The target is the HipA N-terminal subdomain 1 domain-containing protein.

Target sequence: MQTFKDIETGRFYQFDSEVIADNTGGRYVFRSPFGLLNVPLTLVPASLDDMPVQPLPDPAPVSRYQGREAMRLTPYPKEGRPDWTLFDAFEELLNDPATPAYYRRAWDELLAFEWGSAMLHAAADVLGLTLAQRLDLFSLAATLKA

Starting minibinder sequence: SYTVEIRDPKTGRVLRTVTAREDGVPIEPSRVRAVRIEWDGNIVTVYVPYIDKNGRRRVLPIVVDLLRQ

Co-folded model of the target and the binder:
């Protein structure tokens, strides 16, 4: 994707790689296999870093089955444990004496996984999961049906 | 079928997945050309140029409100 910004409106435009951006006439015009695109003449090159972060709703809660199954479907290999999943890693974390004992109780008793759970994010921090990976887990979990 | 993933530019997270449809039927990827995306706050418009069943050039606009399901 090629990223451009309209200097008059501040809006961002992204074009597939097949689109040819040509500024030989002093303005950017855009060609596709279907001909010239009907877009503003005030577009200038921009980077993804220039785009604002969009405010998005937090993921909806998922059931305990959905959350645990998503973790079972997520590879988490370690040296000597190539077949491990995120579920195995979470269980190992819960068995570690340094882990607060209430994590095991919450894990055993909670009927749903909620994005607002401080315990889940703290465990994810220890396991090295990025924010994007945590969001992907909720998205995967939401698709799982028994 | 041709699907488009709308991703958060900063995190790479998939925000929406949309399927391009012609008369309710998913469009085959081979009929799609030069997709573009226009961002206006939480409104994202995906323009899907494609060749229709009669061989004519069409553009399908798909409007997504990232704050609504």
């Amino acid at each position: 994707m090629q990223t451009f910004k309209d200097i008059e409106t501040g809006r961002f435009y992204q074009f597939d790689s097949e689109v040819i951006a040509d500024n030989t006439g002093g303005r950017y015009v855009f060609r596709s296999p279907f001909g010239l695109l009907n877009v503003p003449l005030t577009l200038v090159p921009a980077s993804l870093d220039d785009m604002p972060v969009q405010p998005l709703p937090d993921p909806a809660p998922v059931s305990r089955y959905q959350g645990r199954e998503a973790m079972r479907l997520t590879p988490y290999p370690k040296e000597g444990r190539p077949d491990w999943t995120l579920f195995d890693a979470f269980e190992e974390l819960l068995n570690d004496p340094a882990t607060p004992a209430y994590y095991r109780r919450a894990w055993d008793e909670l009927l749903a996984f909620e994005w607002g759970s401080a315990m889940l994010h703290a465990a994810a921090d220890v396991l090295g999961l990025t924010l994007a990976q945590r969001l992907d887990l909720f998205s995967l979990a939401a698709t799982l049906k028994a | 079928s041709y699907t488009v993933e709308i991703r958060d530019p900063k995190t790479g997270r998939v925000l929406r997945t949309v399927t391009a449809r012609e008369d309710g039927v998913p469009i085959e990827p081979s009929r799609v050309r030069a997709v573009r995306i226009e961002w206006d706050g939480n409104i994202v418009t995906v323009y899907v140029p494609y060749i229709d069943k009669n061989g004519r050039r069409r553009v399908l606009p798909i409007v997504v409100d990232l704050l609504r399901q």

Every structure and binding effect described here is computed rather than measured.

## Candidate 1: L15F and R57T

Together, the L15F and R57T substitutions enhance predicted affinity for the target. On the binder's second strand, L15 touches target L56, whereas the larger F15 reaches both Q54 and L56. On the fifth strand, T57 stays against target F34 but lacks the arginine's hydrogen bond to that residue's backbone. Broader packing by the ring may explain the gain, although this pair cannot separate the two effects. Both mutations enter the working design.

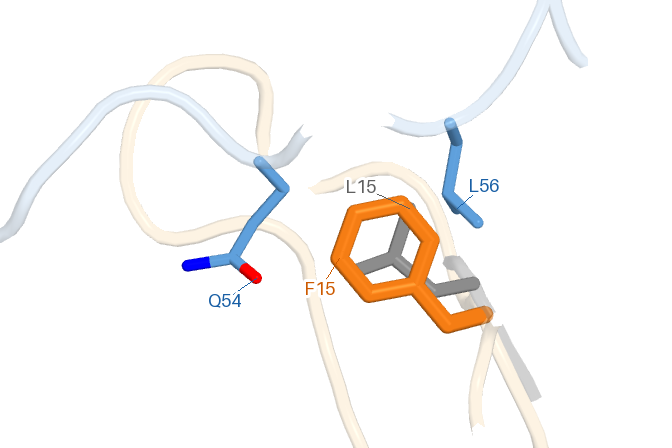
Binder mutation L15F beside target Q54 and L56, with the old side chain in gray, the new one in orange and target residues in blue. Each close-up shows one of several predicted models, with close polar atoms joined by dashes; the discussion ignores those that don't recur across predictions.

## Candidate 2: L67Q

With L67Q, predicted binding drops sharply. Binder L67 lies in a loop near the C-terminus and only grazes target P55, yet the glutamine variant cannot be placed reliably on the target. So slight a contact does not explain so large a loss. L67 is retained.

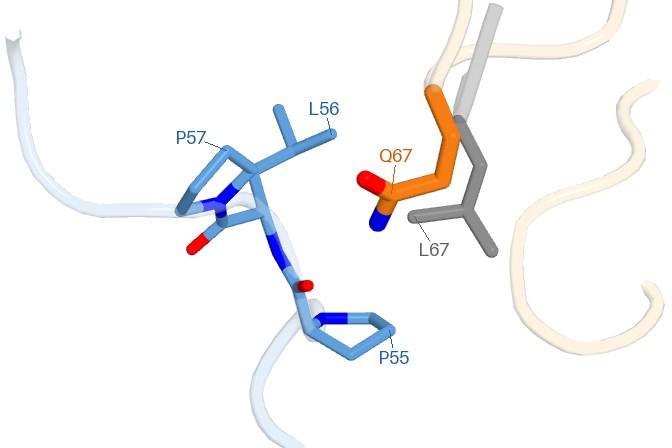
L67Q laid onto the earlier pose, near target P55, L56 and P57.

## Candidate 3: F15Q, R33F, I37F and D40P

Placed in the working design, F15Q, R33F, I37F and D40P appear highly unfavorable to predicted binding, and no credible complex emerges. Besides the binder's ring at 15, the set alters its third strand, where R33 meets target E18 and F34, I37 pairs backbones with target Q14, and D40 forms a salt bridge with target R11. Proline lacks both the charge and the amide hydrogen of aspartate, but no single mutation can be blamed. The set is discarded.

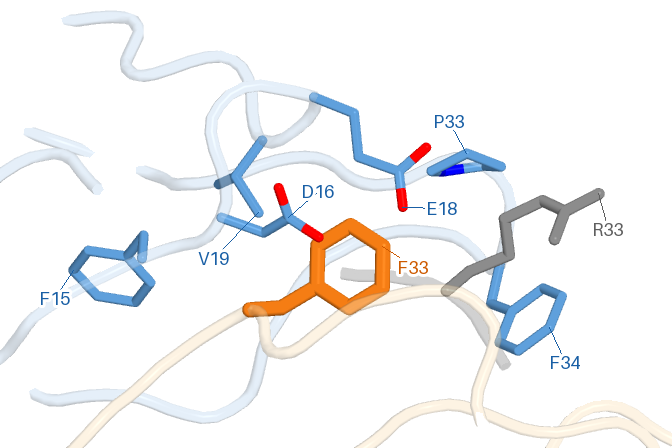
R33F laid onto the earlier pose, near target E18, P33 and F34.

## Candidate 4: P49Q

Introducing P49Q into the binder greatly decreases its predicted affinity. P49, on the fourth strand, rests against target F34, and with glutamine the binding mode becomes uncertain. A compact, nonpolar proline plausibly suits the aromatic ring better than a flexible amide in this background. The working design is unchanged.

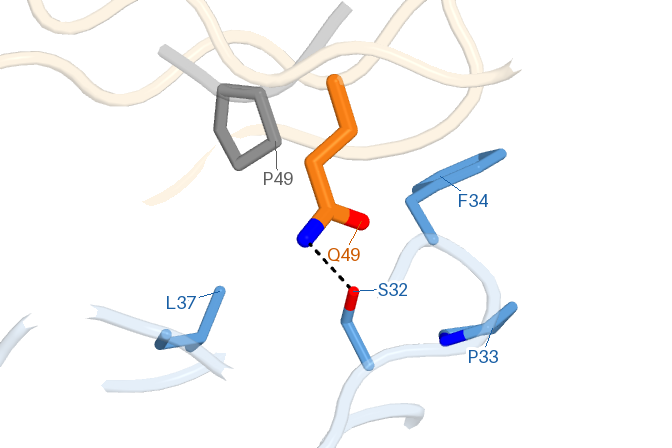
P49Q with target S32, P33, F34 and L37.

## Candidate 5: R13L and F15L

The variant with R13L and F15L is predicted to be a weaker binder. In a binder loop, R13 lies against L135 of a target helix, while the shorter leucine finds no stable partner. Binder L15 keeps target Q54 but loses L56. Both positions thus seem to benefit from reach, though their contributions are not resolved. Neither mutation is kept.

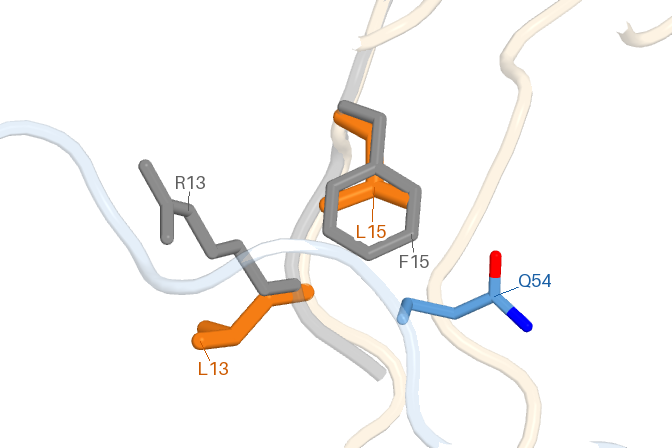
R13L and F15L with target Q54, the old binder laid onto the new pose.

## Candidate 6: P9L, T11D, E38M and D40W

Carrying P9L, T11D, E38M and D40W, the binder is expected to bind far worse than the working design. Before mutation, its loop residues P9 and T11 cover target L48, M51 and L131, while E38 and D40 face target Y13 and R11. The variant puts a charge beside a leucine and removes acidic groups near an arginine. Either could matter, but without a dependable model of the complex the cause remains open. The set is dropped.

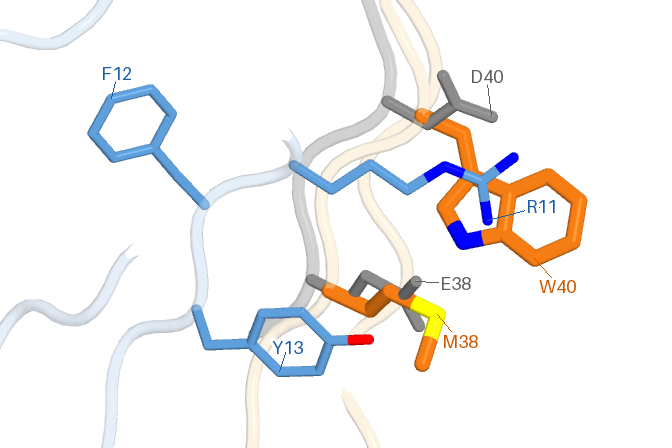
D40W and E38M laid onto the earlier pose, facing target R11, F12 and Y13.

## Candidate 7: R36M

The R36M substitution greatly enhances predicted affinity. At this position on the binder's third strand, arginine and methionine both contact target F15 and V39. Since the partners are the same, the gain probably reflects chemistry: methionine offers a long, flexible side chain to this hydrophobic patch without the cost of partly burying a charge. M36 joins the working design.

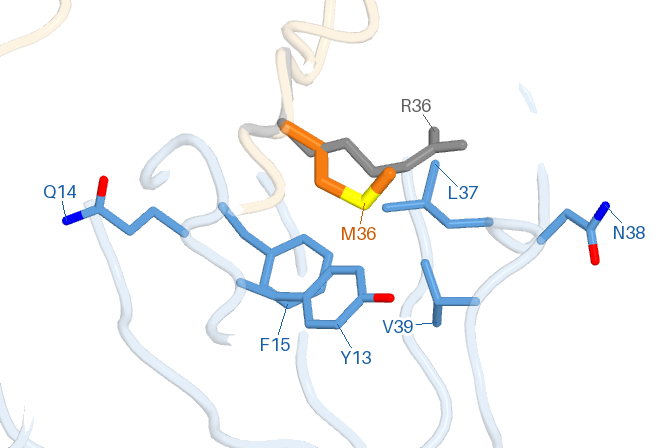
R36M among target Y13, F15, L37 and V39.

## Candidate 8: P49Q alongside M36

When P49Q is added to the design containing M36, predicted binding falls steeply. Binder Q49 preserves the contact with target F34 and adds a hydrogen bond to S32. The neighboring strand also changes its contacts: binder V35 gains a hydrogen bond to target D16, but R33 loses target E18 and P33, and A34 loses its backbone hydrogen bond to E18. These losses may outweigh the new bonds here, and P49 stays.

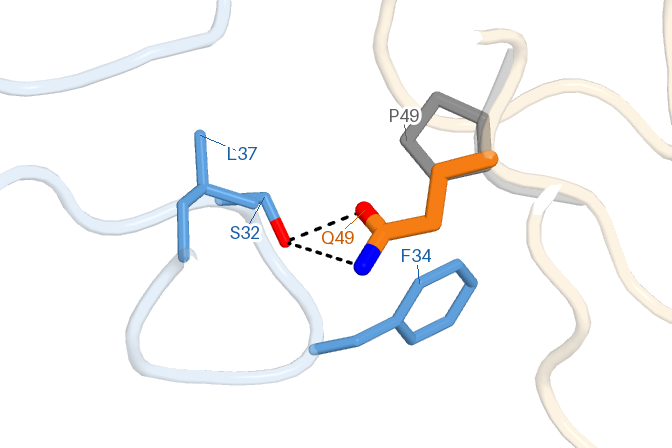
P49Q beside target S32, F34 and L37.

## Candidate 9: L67H

L67H seems inconsequential for predicted binding. The leucine brushes target P55 and the histidine brushes Q54, while binder G41 gains a backbone hydrogen bond to target Q54. This tolerance fits a peripheral position and suggests that polarity alone does not explain the L67Q result. The mutation is not adopted.

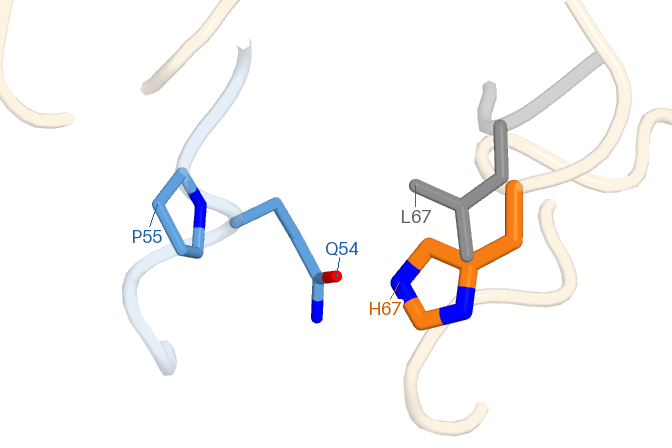
L67H near target Q54 and P55.

## Candidate 10: F15N

Introducing F15N decreases the binder's predicted affinity. Phenylalanine lies against target L56, which the small, polar asparagine hardly reaches, and binder P9 also loses target L48. This single mutation supports the inference that position 15 benefits from a sizeable nonpolar surface. F15 remains in the working design.

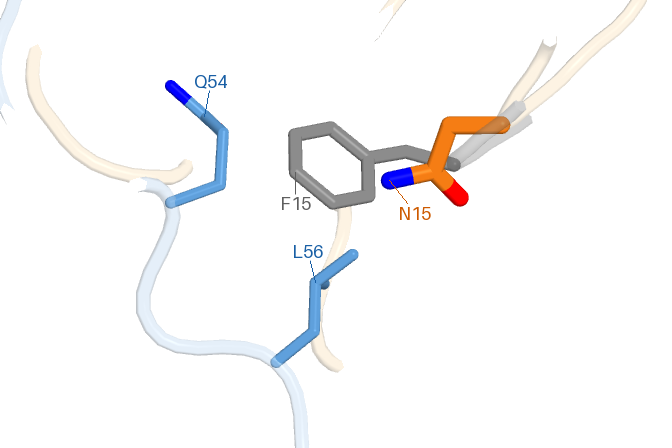
F15N beside target Q54 and L56.

## Candidate 11: T11N, D40N, P49Q and T57R

As a variant of the working design, the combination of T11N, D40N, P49Q and T57R is a stronger binder in the model. Binder N11 keeps the contact with target L131, and N40 stays against target R11 without the salt bridge. Q49 again hydrogen bonds to target S32 and, like the restored R57, touches F34.

As before, binder V35 gains a bond to target D16 while R33 and A34 lose E18. This time, however, R33 does not lose target P33. The accompanying mutations may change how glutamine is accommodated, but the contacts do not single one out. All four are carried forward.

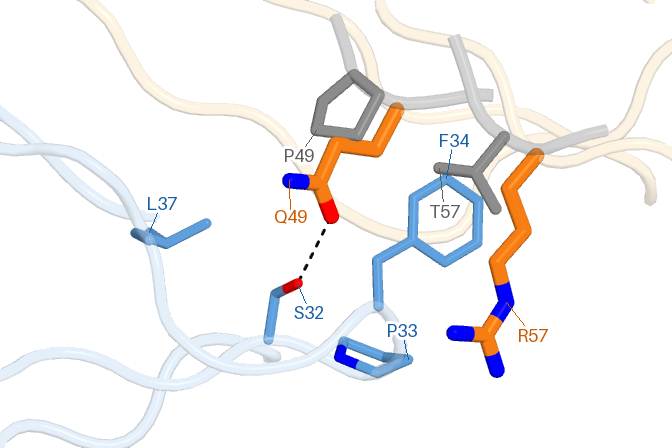
P49Q and T57R around target S32, P33, F34 and L37.

## Candidate 12: R33I

Carrying R33I, the binder is predicted to bind much worse than the working design. Both side chains contact target P33 and F34, so the contacts do not account for the loss. Arginine's length, or its charge near acidic target residues such as E18, may matter. R33 is kept.

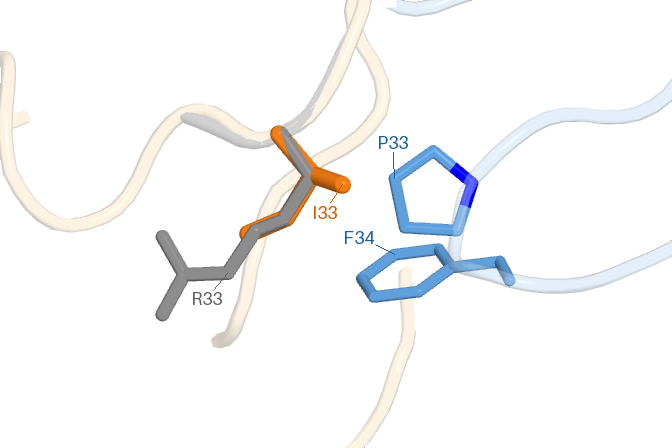
R33I against target P33 and F34, the old binder laid onto the new pose.

## Candidate 13: Q49P

The Q49P substitution reduces predicted affinity. Proline still touches target F34, and binder A34 recovers its backbone bond to target E18, but the bonds from binder Q49 to target S32 and from V35 to D16 disappear. Glutamine is therefore preferred here, although it was strongly disfavored in earlier backgrounds. Its value appears to depend on one or more of binder N11, N40 and R57. Q49 stays.

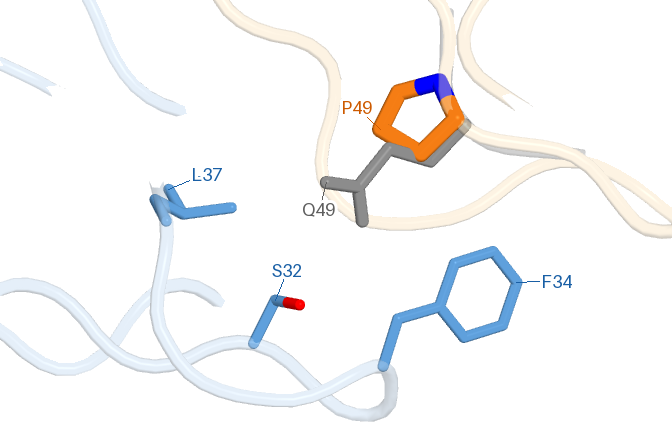
Q49P beside target S32, F34 and L37.

## Candidate 14: M36V, E38D, L66M and L67H

With M36V, E38D, L66M and L67H, computed binding goes down markedly, and the complex is no longer modelled with confidence. Binder M36 covers target F15 and V39, while E38 forms a salt bridge with target R11 and a hydrogen bond with Y13. Shorter side chains may fall short of these partners. Binder L66 and L67 only skim target Q54 to L56, making them less obvious causes, though they cannot be excluded. None is adopted.

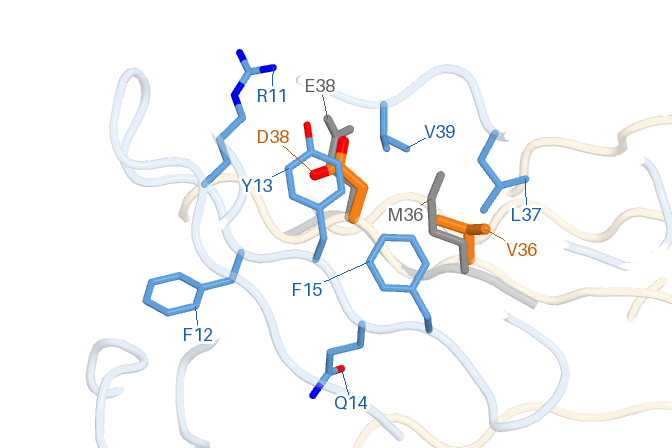
M36V and E38D laid onto the earlier pose, facing target R11, Y13, F15 and V39.

## Candidate 15: F15W, I37Q, N40Q and Q49S

In the working design, F15W, I37Q, N40Q and Q49S together look very unfavorable to predicted binding. Binder W15 trades target Q54 for V53, Q37 keeps the backbone pairing but loses target M1, and S49 holds neither S32 nor F34. Although Q40 adds a hydrogen bond to target R11, the binder shifts, and its P9, K10 and R33 lose contacts. The damage appears distributed, and the set is discarded.

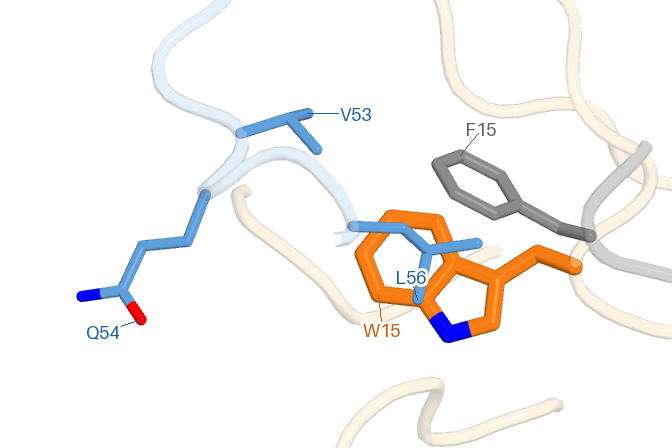
F15W beside target V53, Q54 and L56.

## Candidate 16: W39M

Introducing W39M greatly decreases predicted affinity and leaves the binder without a well-defined position. On its third strand, W39 pairs backbones with target F12, lies against F12, Q14, M51 and Q54, and hydrogen bonds to Q14. Methionine has neither the broad indole surface nor its hydrogen-bond donor, which probably explains the loss. W39 is retained.

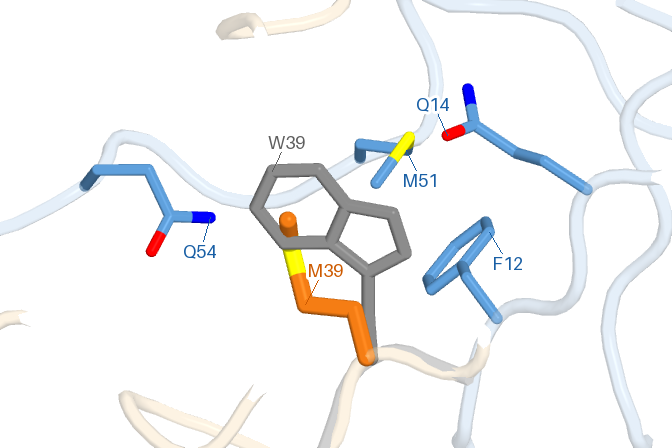
W39M laid onto the earlier pose, among target F12, Q14, M51 and Q54.

## The final design and the target's preferences

The best design overall is candidate 11, which differs from the start by T11N, L15F, R36M, D40N and P49Q. It is predicted to bind far better than the starting minibinder, with a confidently modelled interface.

Final sequence: SYTVEIRDPKNGRVFRTVTAREDGVPIEPSRVRAVMIEWNGNIVTVYVQYIDKNGRRRVLPIVVDLLRQ

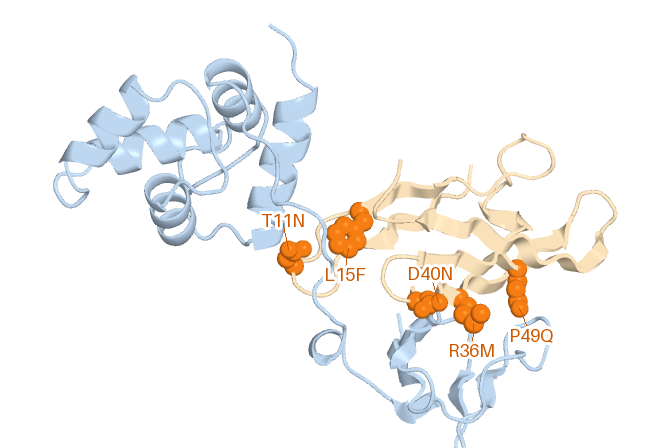
The final complex, with the target in pale blue, the binder in pale orange and side chains that differ from the start as orange spheres.

The predictions favor a binder whose third strand pairs, through V35, I37 and W39, with the backbone of target D16, Q14 and F12. Along that strand, they favor methionine at 36 for the hydrophobic patch of target F15 and V39, tryptophan at 39 as a broad anchor, and arginine over isoleucine at 33. Binder E38 engages target R11 and Y13, although it was never varied alone, and a negative charge at 40 appears dispensable.

On the flanks, the models favor phenylalanine at binder position 15, against target Q54 and L56, and retain P9, K10, N11 and R13 against the target's helices and adjoining loops. Binder Q49, I51 and R57 surround target F34, but glutamine is favored at 49 only in the company of the mutations that arrived with it. The changes to avoid are arginine at 36, a smaller side chain at 39, a small polar residue at 15 and, for reasons the contacts leave unclear, glutamine at 67.